Engineer: The target is a STAS domain-containing protein from a Gammaproteobacteria bacterium: MSSASLSSDDAGVCRVSGALGFDTVTQLPASLPGDGDVVADLSAVERVDSAGLALLLEWVRTARARGRSVVFQGVPGQLSAIARVSGVDEILALDQNTPSDTGGRA

The starting binder is a nanobody: EVQLVESGGGLVQPGGSLRLSCAASGFTVSRSAMAWFRQAPGKEREFVAESFGGRIIGYGASVVGRFTMSRDDSKNTVYLQMNSLRAEDTAVYYCAAVVSYPDGKLRLYWGQGTLVTVSS

Modelled complex:
Amino acid sequence: MSSASLSSDDAGVCRVSGALGFDTVTQLPASLPGDGDVVADLSAVERVDSAGLALLLEWVRTARARGRSVVFQGVPGQLSAIARVSGVDEILALDQNTPSDTGGRA
Amino acid sequence: EVQLVESGGGLVQPGGSLRLSCAASGFTVSRSAMAWFRQAPGKEREFVAESFGGRIIGYGASVVGRFTMSRDDSKNTVYLQMNSLRAEDTAVYYCAAVVSYPDGKLRLYWGQGTLVTVSS
């Protein structure tokens, strides 16, 4: 049985756990809770596929639309690998975690 | 409205080939997470292939080297080329998509499935 969960605190940390995949992504909101900058802690994520990657990108997009930043912590190696193959590792890792070259890439 | 329509299933002999299609409407396949899954009688649904943003991410271990996922952006369609088919590839094949919406929702869509039977 696959599940995913997200909890947040007053300090702006959202903790994500479980599986992030085609079978679970609709269990989580597409916009992270709260109004300010957020840290998405992925250290309890045990499995991820391309649907999970889509959710993370949507979190970034919806946050940016509201003037919020998202920083991912505890990124599983599986997720890093998928992001690299998909060509979106800069959006998830570099734009959020390392603010060099903040203008994106062409 | 979002729809996924699979086609191309049928009866094929072992060693044969089939090409499955998944025609999508209501969203753009090259901007979404797309996947093929299959379910054989009495078995759980099994991952076959996935792509994100038009890039092929990977294949299930049981099909790697034999199946190839691809897309045609002008038709908004993804494909699964299945070569060297075996009896264990017999299953209903499903296309799946995760689609993002402006209201901040992600939605998972499945097609109705297309039956592939590999039998002599």
């Amino acid at each position: 049985m696959s599940s995913a969960s997200l909890s947040s605190d007053d300090a702006g940390v959202c903790r994500v756990s479980g599986a992030l995949g085609f079978d679970t992504v609709t269990q989580l909101p597409a916009s992270l809770p709260g109004d300010g900058d957020v840290v998405a802690d992925l250290s309890a994520v045990e499995r991820v596929d391309s649907a999970g990657l889509a959710l993370l990108l949507e979190w970034v997009r919806t946050a940016r639309a509201r003037g919020r930043s998202v920083v991912f912590q505890g990124v599983p190696g599986q997720l890093s690998a998928i992001a690299r193959v998909s060509g979106v590792d800069e959006i998830l890792a570099l734009d959020q975690n390392t603010p060099s070259d903040t203008g994106g890439r062409a | 409205e979002v729809q996924l329509v699979e086609s191309g299933g049928g009866l094929v002999q072992p060693g044969g080939s089939l090409r499955l299609s998944c025609a999508a409407s209501g969203f753009t396949v090259s901007r979404s997470a797309m996947a093929w899954f299959r379910q054989a009688p009495g078995k759980e649904r099994e991952f076959v292939a996935e792509s994100f943003g038009g890039r092929i991410i990977g294949y299930g271990a049981s099909v790697v080297g034999r199946f190839t996922m691809s897309r045609d952006d002008s038709k908004n369609t993804v494909y699964l080329q299945m070569n060297s088919l075996r009896a264990e590839d017999t299953a209903v094949y499903y296309c799946a998509a995760v689609v993002s919406y402006p209201d901040g929702k992600l939605r998972l869509y499945w097609g109705q499935g297309t039956l592939v039977t590999v039998s002599s």

Where do they meet?

Analyst: On a mostly helical surface and its neighboring loops. Target Phe22, in a loop, is surrounded by binder Ala33, Ala35, Phe37, Ala96, Val98 and Leu108. In CDR2, Glu50 hydrogen-bonds to target Ser50, while Phe52 lies against target Ser50, Leu53, Ala54 and Leu57. In CDR3, Leu106 meets target Leu55 and Glu58. Numbering is sequential along each chain, with no antibody scheme. Every structure and binding outcome here is a prediction, not a measurement.

Engineer: What does G53W+L108I do?

Analyst: It is predicted to strengthen binding and becomes the reference, the design that further substitutions build on and are compared with. In CDR2, Gly53 has no stable contact, whereas tryptophan reaches target Leu57 and Val88, plausibly covering a hydrophobic patch. In CDR3, Ile108 keeps leucine's contact with target Phe22 and adds Val25 and Thr26. Neither substitution can be credited alone.

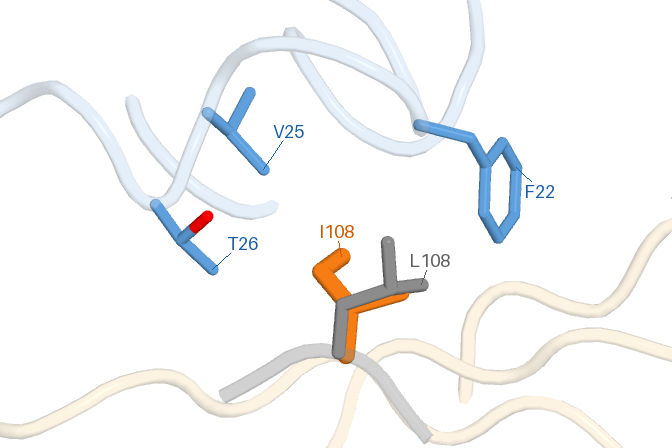
L108I beside target Phe22, Val25 and Thr26, with the old side chain gray, the new one orange and target residues blue. Each close-up shows one of several predicted models, with close polar atoms joined by dashes; only those that persist from model to model count as bonds in the text.

Engineer: And I56L+G104F?

Analyst: Predicted affinity rises, and both substitutions join the reference. CDR2 position 56 only grazes target Val85 either way. In CDR3, Gly104's faint contacts give way to a phenyl ring resting against target Arg61, Thr62 and Ala65, whose nonpolar portions may suit it. Binder Arg55 also gains a hydrogen bond to the backbone of target Ser86. The contributions are not separated.

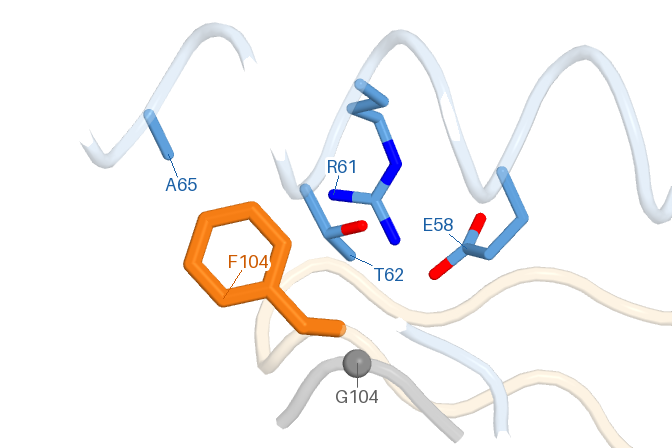
G104F with target Glu58, Arg61, Thr62 and Ala65.

Engineer: How does F52T+V98I fare?

Analyst: It is predicted to weaken binding greatly, so the reference stays. There, binder Phe52 spans target Ser50, Leu53, Ala54, Leu57, Ser86 and Val88, and CDR3 Val98 meets target Phe22, Ala51 and Ala54. The variant cannot be placed reliably. Threonine may be too small and polar to replace the ring, or isoleucine too large for valine's space.

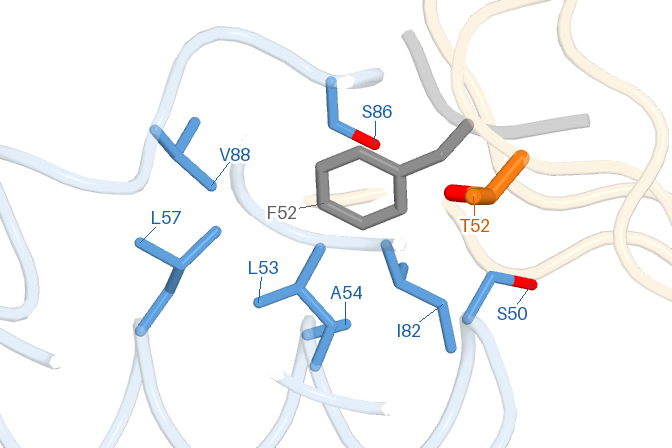
F52T with target Ser50, Leu53, Ala54, Leu57 and Val88.

Engineer: What about R55G+V98I?

Analyst: Predicted affinity falls sharply, with no dependable bound structure. Glycine removes the CDR2 arginine side chain, and presumably its hydrogen bonds to the backbone of target Val85 and Ser86. V98I is shared with the previous design, however, so crowding near target Phe22 could also be responsible.

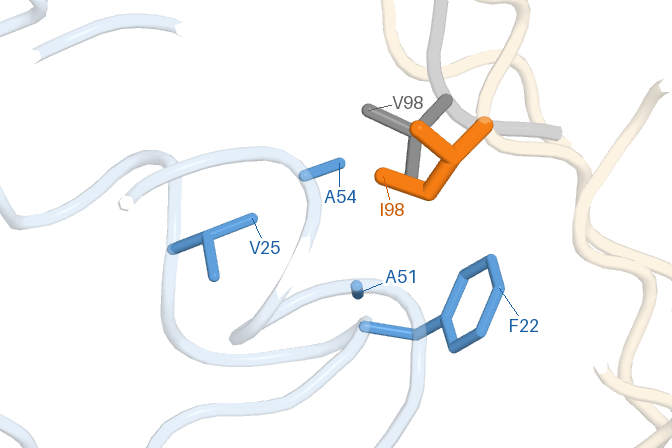
V98I with target Phe22, Val25, Ala51 and Ala54.

Engineer: What happens with M34N, in CDR1?

Analyst: It is predicted to be harmless, but brings no clear gain and is not kept. Methionine only brushes target Phe22, and asparagine brushes target Phe22 and Ser50. Such marginal involvement may be why a polar replacement is tolerated.

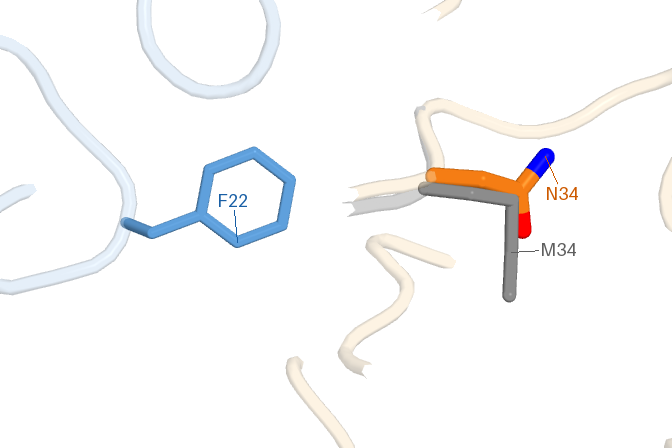
M34N near target Phe22.

Engineer: And A35M+F104L?

Analyst: This pair is predicted to be very harmful, and the binder's placement becomes uncertain. CDR1 Ala35 sits directly against target Phe22, where a long methionine may not fit. Leucine at binder position 104 offers target Arg61, Thr62 and Ala65 less flat surface than phenylalanine. Either could contribute.

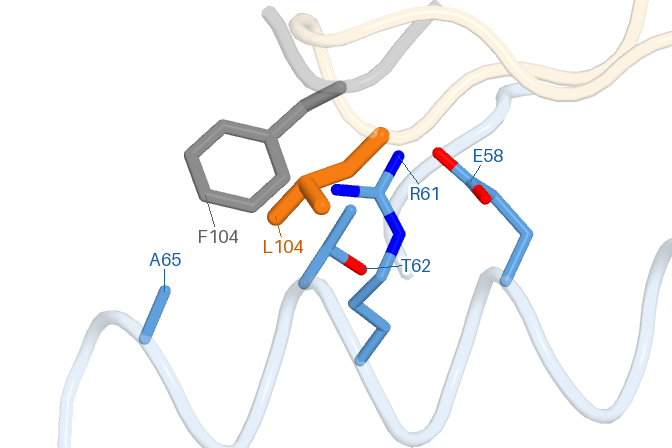
F104L laid onto the earlier design's pose, with target Glu58, Arg61, Thr62 and Ala65.

Engineer: What comes of S51H+I108F?

Analyst: Predicted affinity falls steeply. In the reference, CDR2 Ser51 scarcely reaches target Ser50, and binder Ile108 lies against target Phe22, Val25 and Thr26. No trustworthy arrangement emerges for the variant. Both substitutions add rigid rings, which might distort CDR2 or crowd target Phe22.

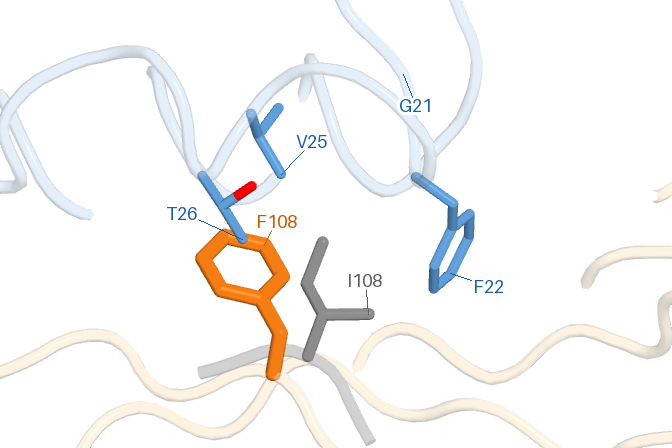
I108F with target Gly21, Phe22, Val25 and Thr26.

Engineer: How about A35R?

Analyst: By itself it is predicted to weaken binding severely, leaving no reliable complex. A methyl group touching target Phe22 becomes a long, charged side chain. The likely lesson is that this wall of the hydrophobic pocket needs something small and nonpolar, which also fits the design containing A35M.

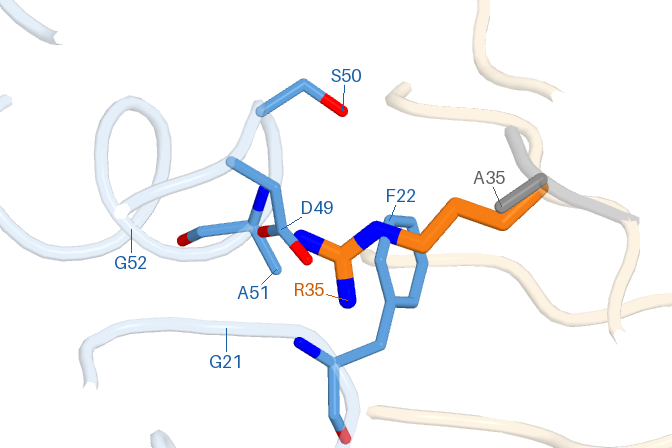
A35R laid onto the earlier design's pose, with target Phe22, Asp49, Ser50 and Ala51.

Engineer: And S51A+S100N?

Analyst: The design is predicted to be harmful and is set aside. Binder position 51 stays in faint contact with target Ser50. CDR3 Ser100 hydrogen-bonds to target Glu58 and Arg61, whereas asparagine merely skims Arg61. The short hydroxyl seems to have a geometry that the amide cannot match, although S51A may share the blame.

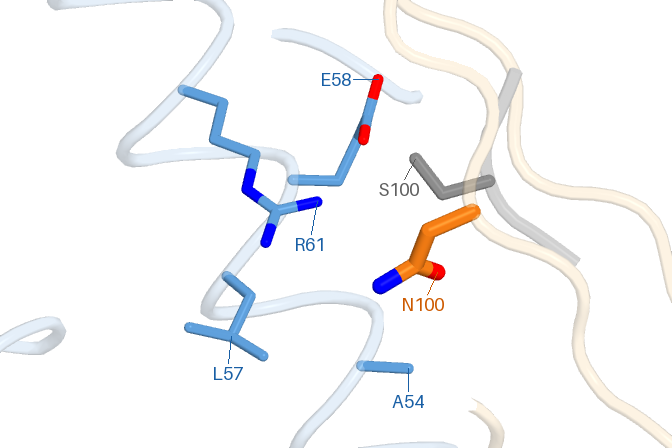
S100N with target Ala54, Leu57, Glu58 and Arg61.

Engineer: What does F52V do?

Analyst: Predicted affinity falls a long way, and the bound position is unresolved. This substitution isolates binder Phe52. Valine is still hydrophobic, but probably too short to bridge from target Leu53 and Leu57 across to Ser86 and Val88. Size and shape appear to matter along with hydrophobicity.

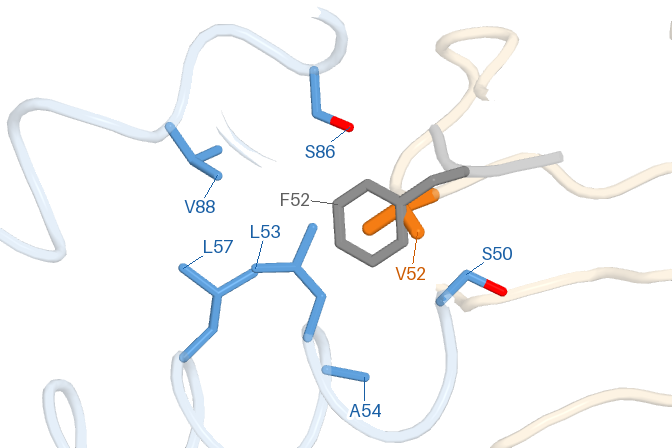
F52V with target Leu53, Ala54, Leu57, Ser86 and Val88.

Engineer: And F52H+L56V?

Analyst: It is predicted to weaken binding greatly, with no credible complex to inspect. Binder Leu56 hardly engages target Val85, so suspicion falls more on position 52. Histidine keeps a ring, but a smaller, more polar one that may suit the target's leucines poorly.

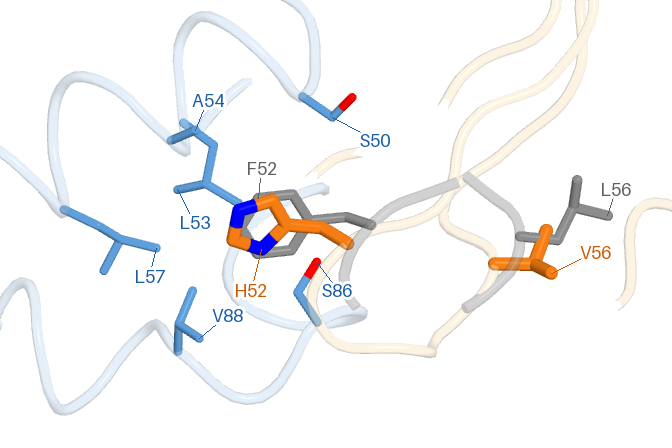
F52H+L56V with target Ser50, Leu53, Leu57, Ser86 and Val88.

Engineer: What is the result for E50L+L106Y?

Analyst: It is predicted to be very harmful, and its contacts cannot be assigned. Binder Glu50 lies against target Asp49 despite their like charges, and hydrogen-bonds to the side chain and backbone of target Ser50. Leucine removes the repulsion but cannot make those bonds. Tyrosine may also be too bulky where binder Leu106 meets target Leu55 and Glu58.

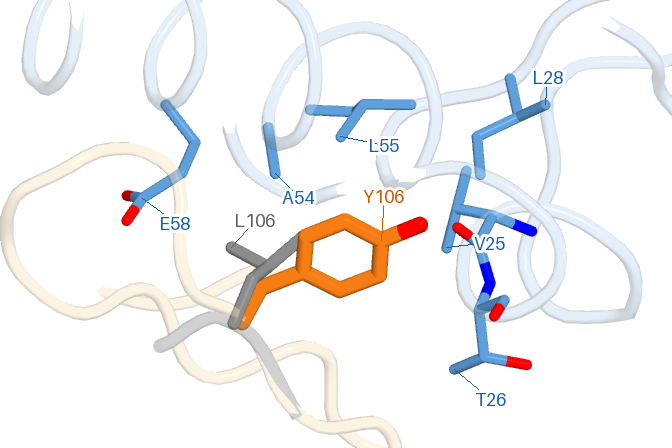
L106Y laid onto the earlier design's pose, with target Val25, Thr26, Leu55 and Glu58.

Engineer: How does S51F+F52W compare?

Analyst: Predicted affinity falls far below the reference, and no placement is convincing. Adjacent CDR2 residues both grow, one from the fringe of target Ser50 and one from a broad seat around target Leu53 and Ala54. Tryptophan may overfill that seat, or Phe51 may reshape the binder's loop.

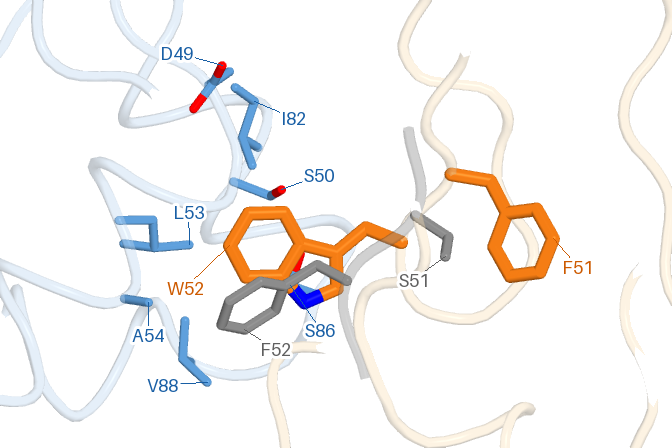
S51F+F52W with target Asp49, Ser50, Leu53, Ala54 and Ser86.

Engineer: And E50R+Y101W?

Analyst: The pair is predicted to weaken binding severely, leaving the geometry in doubt. Arginine would complement the charge of target Asp49, but probably cannot reproduce glutamate's bonds to target Ser50. CDR3 Tyr101 bonds to target Arg61 through its own backbone, which tryptophan could also do unless the loop shifts. The cause is not isolated.

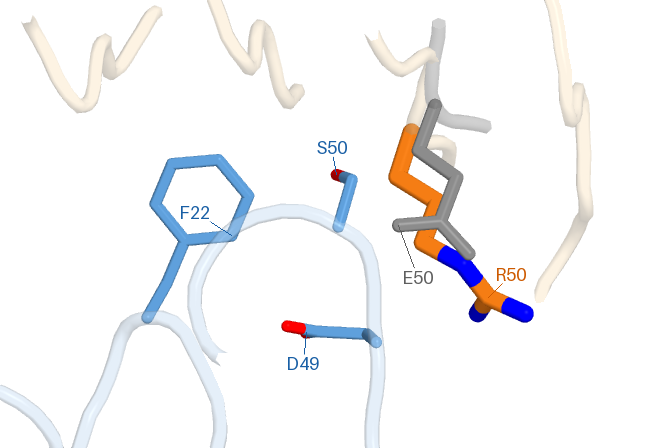
E50R with target Phe22, Asp49 and Ser50.

Engineer: What about A33F+F104Q?

Analyst: That design is predicted to be very harmful and has no well-defined bound arrangement. CDR1 Ala33 rests against target Ser50, where a phenyl ring may lack room. Glutamine, meanwhile, puts a flexible polar chain in place of the ring lying along target Arg61, Thr62 and Ala65.

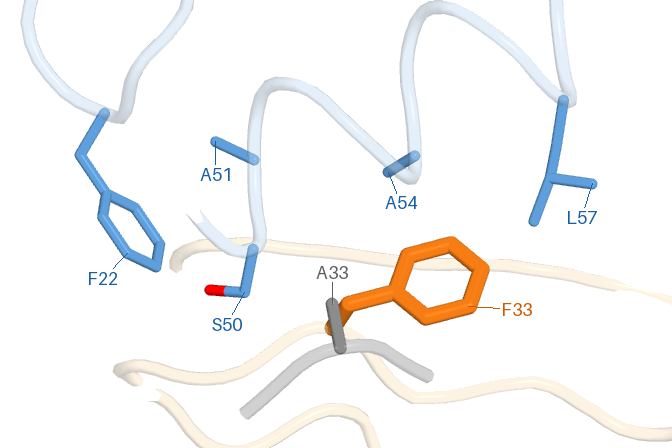
A33F with target Phe22, Ser50, Ala51, Ala54 and Leu57.

Engineer: What does S51N+K105W give?

Analyst: Predicted affinity falls, and the contacts do not explain why. Binder position 51 still grazes target Ser50. CDR3 Lys105 lightly touches target Glu58 and Arg61, and tryptophan is similarly peripheral beside target Pro29, Ala30 and Glu58.

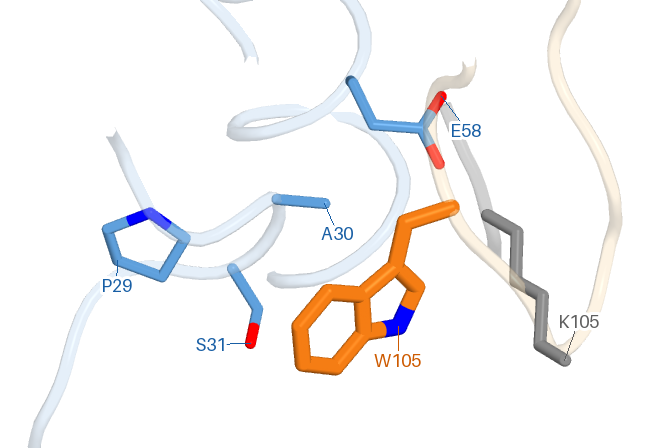
K105W with target Pro29, Ala30, Ser31 and Glu58.

Engineer: And W53E+L56I?

Analyst: It is predicted to weaken binding, so the reference holds. Glutamate loses tryptophan's contacts with target Leu57 and Val88, as might be expected of a charged group facing a nonpolar patch. Binder position 56 returns to isoleucine and still skims target Val85, while binder Arg55 loses its bond to the backbone of target Ser86. This supports a role for Trp53 without excluding one for Leu56.

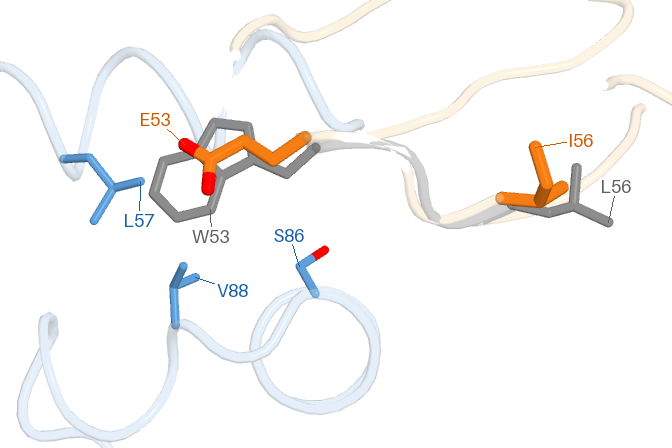
W53E+L56I with target Leu57, Ser86 and Val88.

Engineer: What happens with I108G?

Analyst: It is predicted to strengthen binding greatly and becomes the reference. Isoleucine contacts target Phe22, Val25 and Thr26, whereas glycine only brushes Thr26. Other binder residues gain, however: Ala33 meets target Phe22, Val98 meets target Val25, and framework Trp110 meets target Asp23. Removing the side chain may let this part of the target settle more closely into the binder. That fits the poor prediction for the design containing I108F, and shows that a residue can make contacts while still being a hindrance.

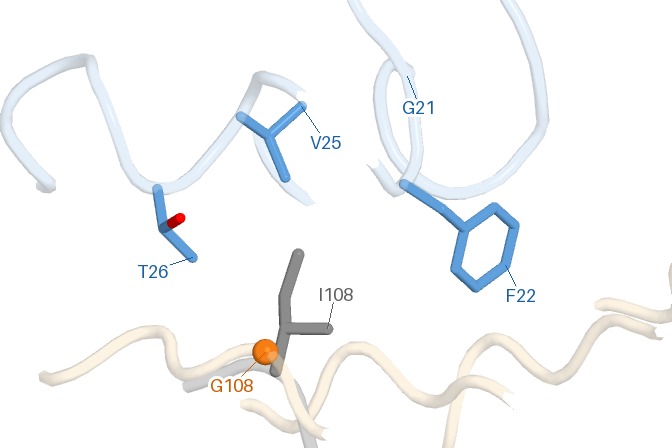
I108G with target Gly21, Phe22, Val25 and Thr26.

Engineer: Which design is best overall?

Analyst: That one, which is G53W+I56L+G104F+L108G relative to the start. Its predicted binding is far stronger than the starting nanobody's, and its interface is modelled with confidence. The sequence is: EVQLVESGGGLVQPGGSLRLSCAASGFTVSRSAMAWFRQAPGKEREFVAESFWGRLIGYGASVVGRFTMSRDDSKNTVYLQMNSLRAEDTAVYYCAAVVSYPDFKLRGYWGQGTLVTVSS

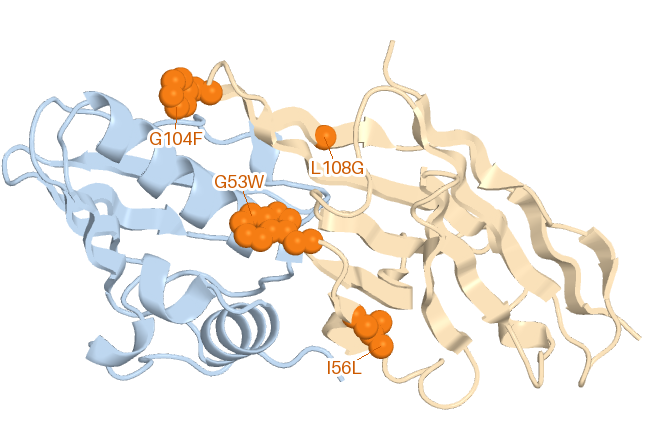
The whole final complex, with the target pale blue, the binder pale orange and side chains that differ from the start as orange spheres.

Engineer: So what does this target want from a binder?

Analyst: The predictions favor an uncrowded hydrophobic pocket for target Phe22, lined by binder Ala33, Ala35, Phe37, Ala96, Val98 and Trp110, with glycine at 108. Along the target's helices they favor aromatic binder residues: Phe52 over Leu53 and Ala54, Trp53 over Leu57 and Val88, and Phe104 along Arg61, Thr62 and Ala65. Binder Ile57 and Leu106 add aliphatic contacts. They also favor keeping the hydrogen bonds from binder Glu50 to target Ser50, binder Arg55 to the target Val85 backbone, and binder Ser100 to target Glu58 and Arg61.

The clearest things to avoid, from single substitutions in the binder, are arginine at 35, valine at 52 and the bulk of isoleucine at 108. Paired substitutions argue more tentatively against enlarging binder positions 33, 98 or 106, putting a negative charge at 53, or replacing its Glu50, Ser51, Arg55, Ser100 or Phe104.